User: The target is pyridoxamine 5'-phosphate oxidase from Actinomycetes: MSVMDDVQREKFLAEVRVGVMAIARAEGPPLAVPVWYHYEPGGEVSVQTHPHAVKYRLATAAGGFSIVAQVETPPYRYVSVSGPLTGVEEDTPWAEVDAMARRYFGADADDYLKTLEGQPIATLRMRPQRWLSADYTEGS

The starting design is a 76-residue minibinder: SAGDVVDDDGFVRQVDLMYRRLLANKAEAERLAAEGEDFAKSQLELYDIMREARDELAKANRAEKFEILRRYFIDS

This is the structural model for those sequences.
Amino acid sequence: MSVMDDVQREKFLAEVRVGVMAIARAEGPPLAVPVWYHYEPGGEVSVQTHPHAVKYRLATAAGGFSIVAQVETPPYRYVSVSGPLTGVEEDTPWAEVDAMARRYFGADADDYLKTLEGQPIATLRMRPQRWLSADYTEGS
Amino acid sequence: SAGDVVDDDGFVRQVDLMYRRLLANKAEAERLAAEGEDFAKSQLELYDIMREARDELAKANRAEKFEILRRYFIDS
């Protein structure tokens, strides 16, 4: 196991990946749920969600969240990043909703976007502060 | 590939792979949760979520898969 350097971890997180969002609760273990996210090196992590979703309410109450992204097959690698909530947009511009859909679904984005018609979509933004990473490639 | 096109079948496979990894670690997570480890308790909750998602996606036609993915990734 090795730890990624700054360039490696930012590039890893910037790829199209399913994330796990972790959010503190007032009591008990943190919430852990799957999410789609966007990140570019040097920037913030953004997550789109329904404004009445549990993750929206918990993240705004906690003032921050974590994202873990990993590969699902060997060799395993992951990046975990956490930090404060720095932005809440309750009515995400459709251009940003469209861009996220095209990022994750490519040519199938229109089919996915149909499921969002008429639905409010919020964006949560987090500034990366703490990073963890591991690369379990054998011989590394 | 170039352009990073990910179709609905790719996410069905990714949900299945996430579920399988969580399942493989379930017994250890149960042991750690019984010892009071909050991370293990959160991992068991995620296991339940991913199992439910995998089960719903397995029964779904193409249009239903997009609705299911929206529910688990956006609405929750």

Where does it sit?

Reply: Its three helices cover a largely nonpolar patch around target V18, P34, W36 and F105, bordered by charged residues such as R25, E72 and D108. All structures and binding effects here are computed, not measured in a laboratory.

User: Call the best design so far the parent sequence. Relative to it, would D75N, in helix 3, raise or lower binding?

Reply: Lower it, most likely. Binder D75 grazes target H50, A53 and K55. Asparagine loses K55, perhaps because the charge attraction is gone, and helix 3 also loses some packing on target W36, D108 and T115.

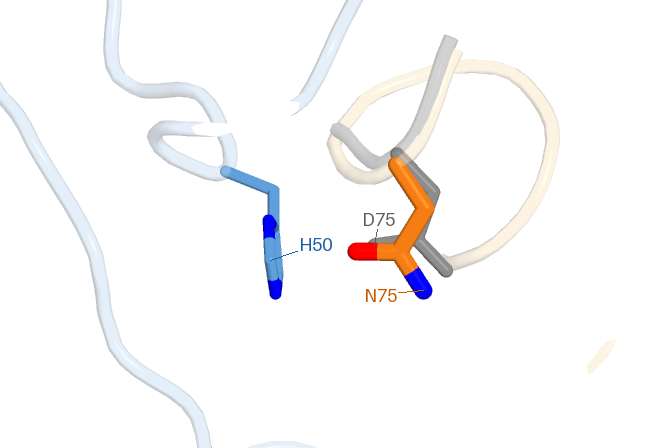
D75N beside target H50, with the old side chain gray, the new one orange and the target blue. Only one of the repeated predictions is pictured each time, with dashes for its possible hydrogen bonds; the text counts only contacts that most of the models share.

User: What happens when the binder carries D7G, in the loop before helix 1?

Reply: Predicted binding stays about level, so the parent sequence stands. D7 only brushes target D108. Glycine makes a backbone hydrogen bond with target Y104, but binder R21 stops packing against target E72, and the changes may cancel.

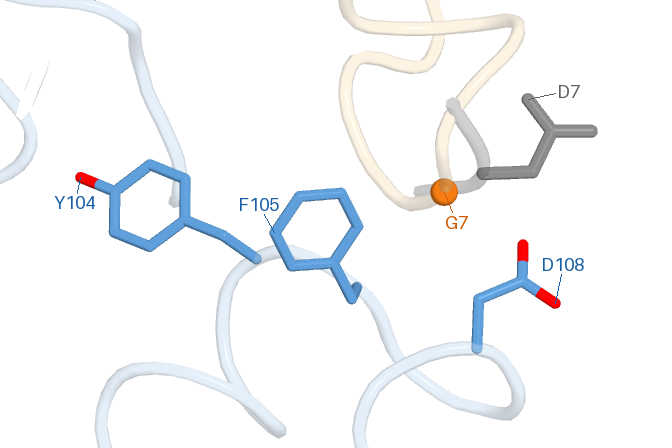
D7G with target Y104, F105 and D108.

User: Is it a worse binder after I49E, in helix 2?

Reply: Yes, it is predicted to bind far worse. Binder I49 rests against target P34, and with glutamate no reliable bound arrangement emerges. A charge is probably costly to bury against that nonpolar ring.

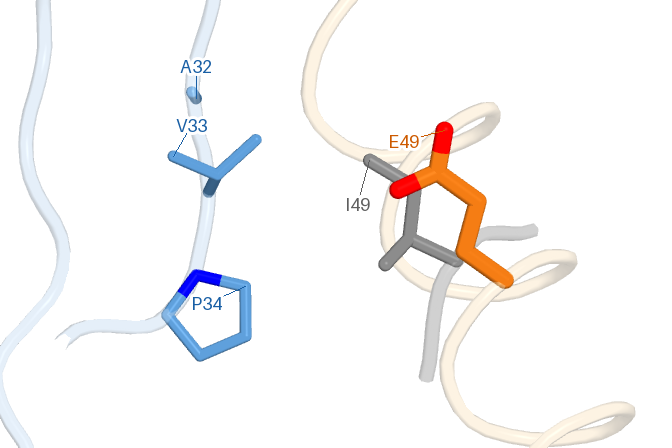
I49E with target A32, V33 and P34.

User: Any binding benefit from Y72R, in helix 3?

Reply: None. It is a large predicted liability, leaving the binder's placement uncertain. Binder Y72 only skims target P34, so its contacts don't explain this. The ring may support the binder's own fold.

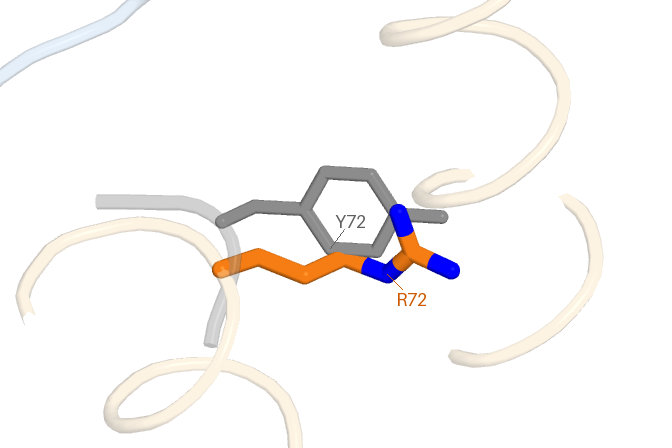
Y72R, with no target residue near enough to draw.

User: Would R21V, in helix 1, be worth keeping?

Reply: No, modelled binding declines sharply. Binder R21 hydrogen-bonds to target Q70 and lies against target E72 and Y76. Valine hardly reaches E72, and binder M18 loses its packing there too. This polar edge seems to need a long, hydrogen-bonding side chain.

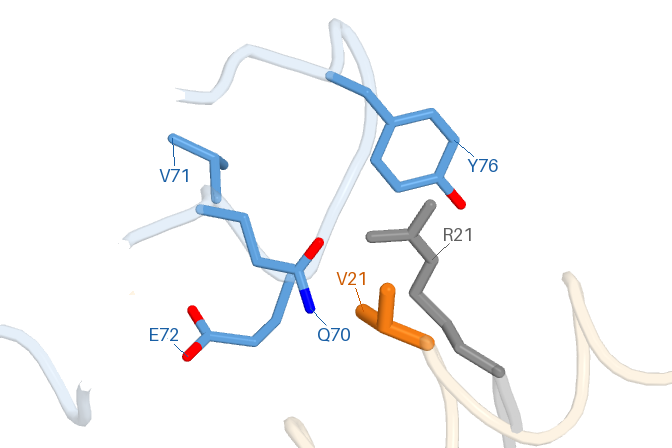
R21V with target Q70, V71, E72 and Y76.

User: Would R21G be expected to raise or lower binding?

Reply: Lower it, most likely. Glycine keeps none of arginine's contacts, which fits the same need for reach. The contacts don't clearly explain why valine costs more.

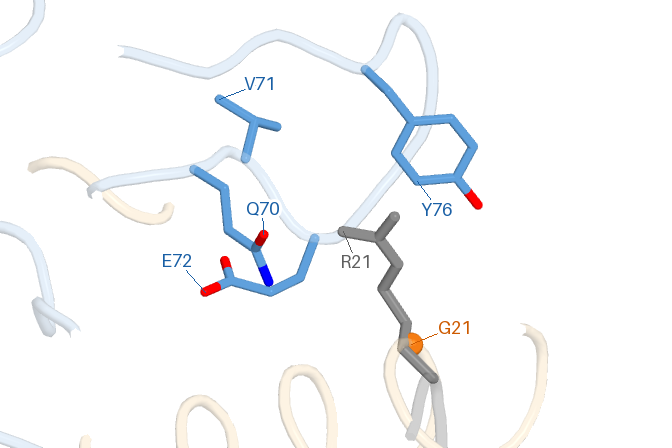
R21G with target Q70, V71, E72 and Y76.

User: What happens with R70P, in helix 3?

Reply: Predicted binding deteriorates badly. Binder R70 hydrogen-bonds to the backbone of target T115 and leans on T115 and L116. With proline, the complex cannot be placed reliably. Proline probably disrupts the helix as well as removing those contacts.

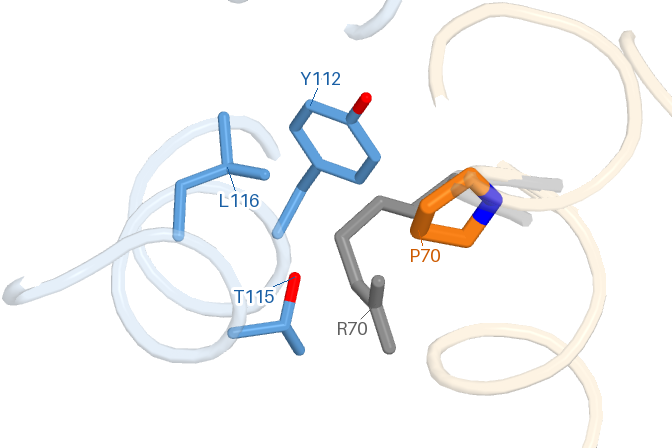
R70P with target Y112, T115 and L116.

User: Is the binder worse after M50L, in helix 2?

Reply: No, it is expected to bind about the same, and the parent sequence keeps M50. Both side chains sit against target P34, suggesting that either supplies enough nonpolar surface.

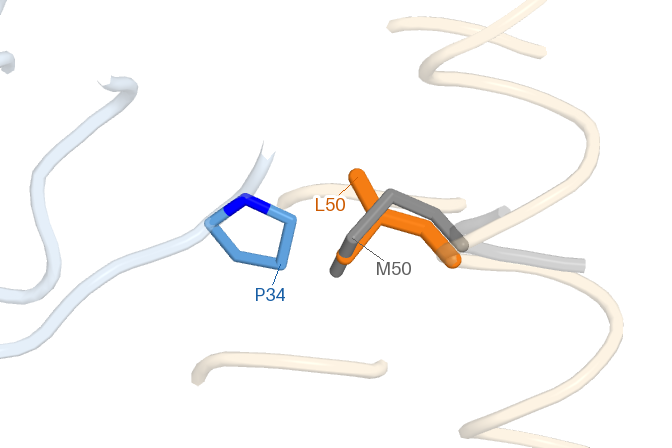
M50L with target P34.

User: Any benefit from F11Q, in helix 1?

Reply: Yes, a large predicted benefit, and this becomes the parent sequence. F11 packs against target V18, W36, Y104 and F105. Glutamine gives up V18, keeps the others, and hydrogen-bonds to W36 and the Y104 backbone. Nearby, binder D7 and D8 gain backbone hydrogen bonds to target Y104 and D108, though binder I74 loses one to target K55. The amide plausibly satisfies polar groups that a phenyl ring can only cover.

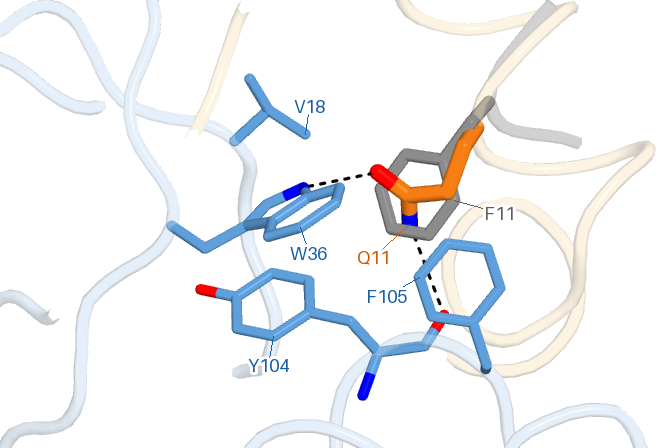
F11Q with target V18, W36, Y104 and F105.

User: If F73L, in helix 3, were added, would it be worth keeping?

Reply: No, computed binding falls steeply. Binder F73 spans target V18, P34, V35 and W36, and its backbone hydrogen-bonds to target K55. Leucine loses V18 and that bond. Binder I74 regains its K55 bond, but both it and binder L69 lose their packing on W36. The larger ring seems to seat this whole cluster.

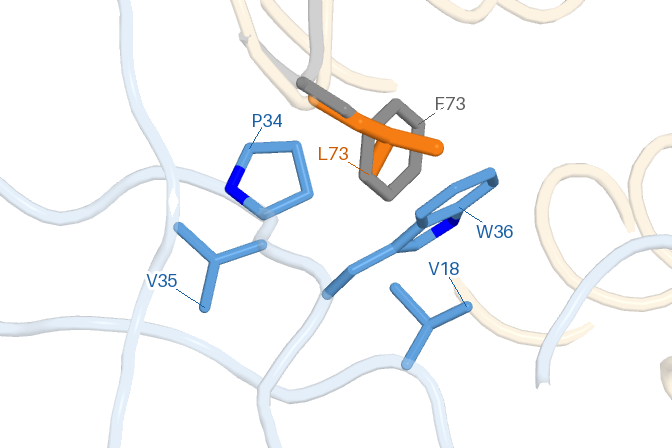
F73L with target V18, P34, V35 and W36.

User: Relative to the parent sequence, would F73R raise or lower binding?

Reply: Lower it greatly, by prediction, with no dependable bound structure. Arginine is large, but its charged tip probably suits the nonpolar surface under the phenylalanine poorly.

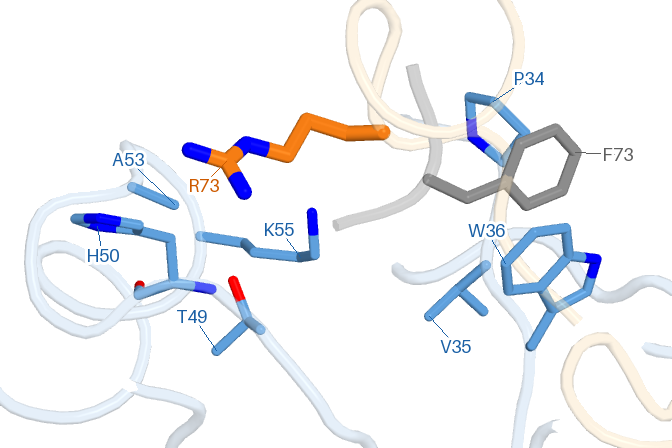
F73R laid onto the earlier design's pose, with target P34, V35, W36, T49, H50, A53 and K55.

User: What happens with the loop substitution D7G now that the binder carries Q11?

Reply: Predicted binding improves, making D7G/F11Q the parent sequence. Aspartate and glycine both make the backbone hydrogen bond with target Y104. Binder V6 replaces D8 against target F105, while Q11 loses its bond to the Y104 backbone. Glycine's flexibility may let the loop settle better. Since the same substitution is neutral alongside F11, its value appears to depend on Q11.

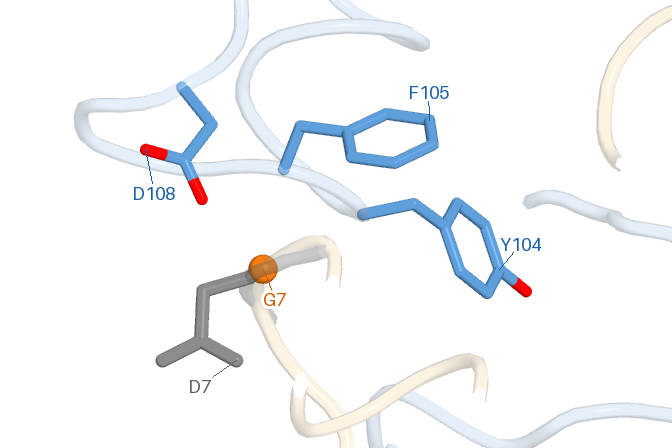
D7G with target Y104, F105 and D108.

User: Is the binder worse after F73G?

Reply: Yes, far worse in the prediction, with no settled placement. Glycine removes the ring that covers target V18, P34, V35 and W36, probably leaving a gap and loosening helix 3.

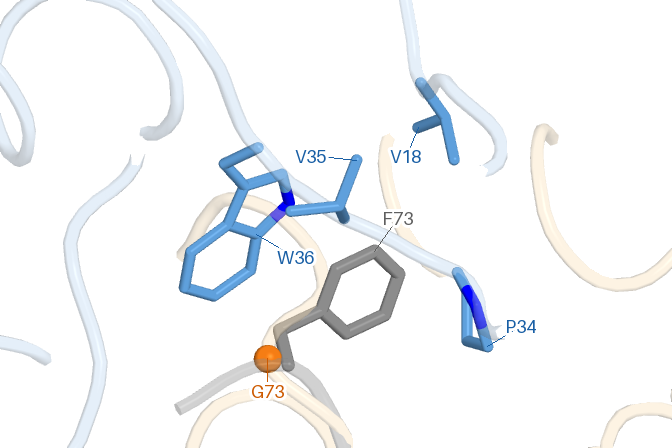
F73G laid onto the earlier design's pose, with target V18, P34, V35 and W36.

User: Any benefit from L46I, in helix 2?

Reply: None. It is a predicted liability. Leucine contacts target V20, A32 and V33, and isoleucine keeps these and adds P34, so the contacts don't explain the decline. Branching next to the backbone may suit the helix less well.

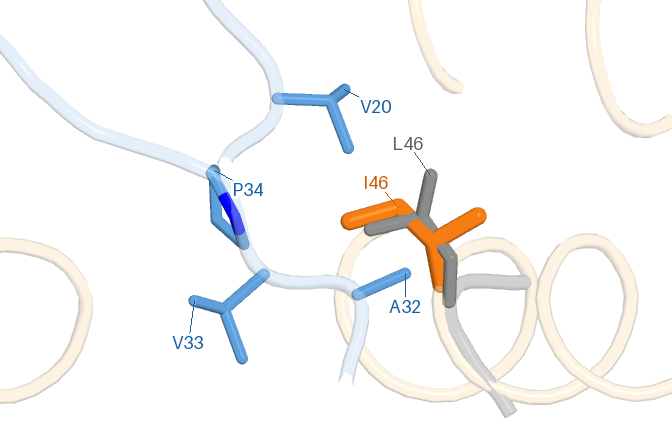
L46I with target V20, A32, V33 and P34.

User: Would M50K, also in helix 2, be worth adopting?

Reply: No, expected binding drops sharply. Methionine rests on target P34, whereas lysine yields no trustworthy complex. Given that leucine is tolerated in the earlier trial, charge is the likely problem.

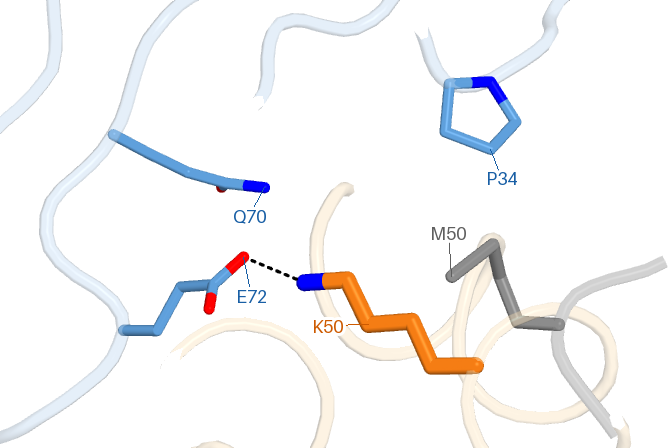
M50K with target P34, Q70 and E72.

User: Would L69F, in helix 3, raise or lower binding?

Reply: Neither; predicted binding is about unchanged, so L69 stays. Both side chains lie against target W36 and F105, and the extra bulk apparently adds little.

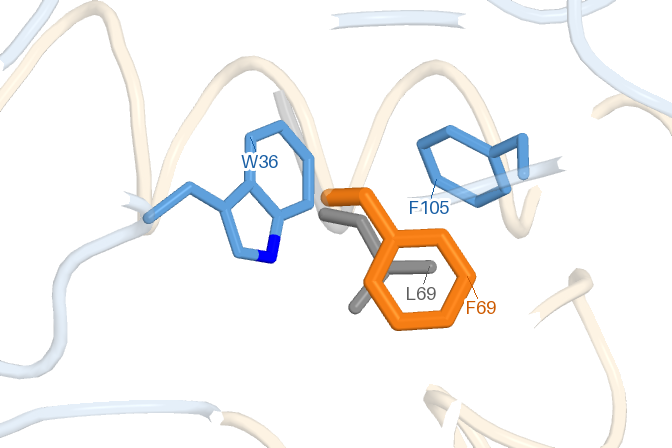
L69F with target W36 and F105.

User: Which design ranks best overall?

Reply: D7G/F11Q, which has a confidently modelled interface and is predicted to bind far better than the start: SAGDVVGDDGQVRQVDLMYRRLLANKAEAERLAAEGEDFAKSQLELYDIMREARDELAKANRAEKFEILRRYFIDS

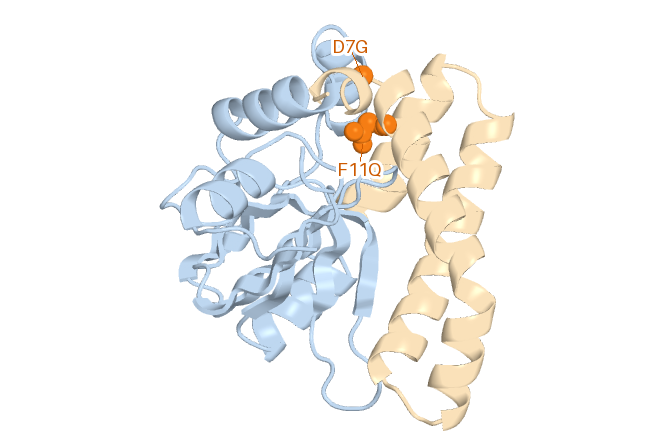
The whole final complex, target pale blue and binder pale orange, with the substitutions D7G/F11Q as orange spheres.

User: What does this target want from a binder?

Reply: The predictions favor a nonpolar core with well-placed polar groups around it. Binder F73 covers the target's V18, P34, V35 and W36 surface far better than leucine, arginine or glycine. Binder positions 49 and 50 favor nonpolar side chains against target P34: isoleucine at 49, and methionine or leucine at 50. Leucine is preferred to isoleucine at binder position 46, while 69 accepts leucine or phenylalanine.

Around that core, they favor binder Q11 hydrogen-bonding to target W36, with glycine at 7 once Q11 is present. Binder R21 reaches the polar edge, in the final design forming a salt bridge with target E72 and a hydrogen bond to the V71 backbone, while binder R70 holds the backbone of target T115.

They argue against charges at binder positions 49, 50 and 73, short side chains at 21 and proline at 70. They also disfavor Y72R and D75N, so a residue with little target contact is not necessarily free to change.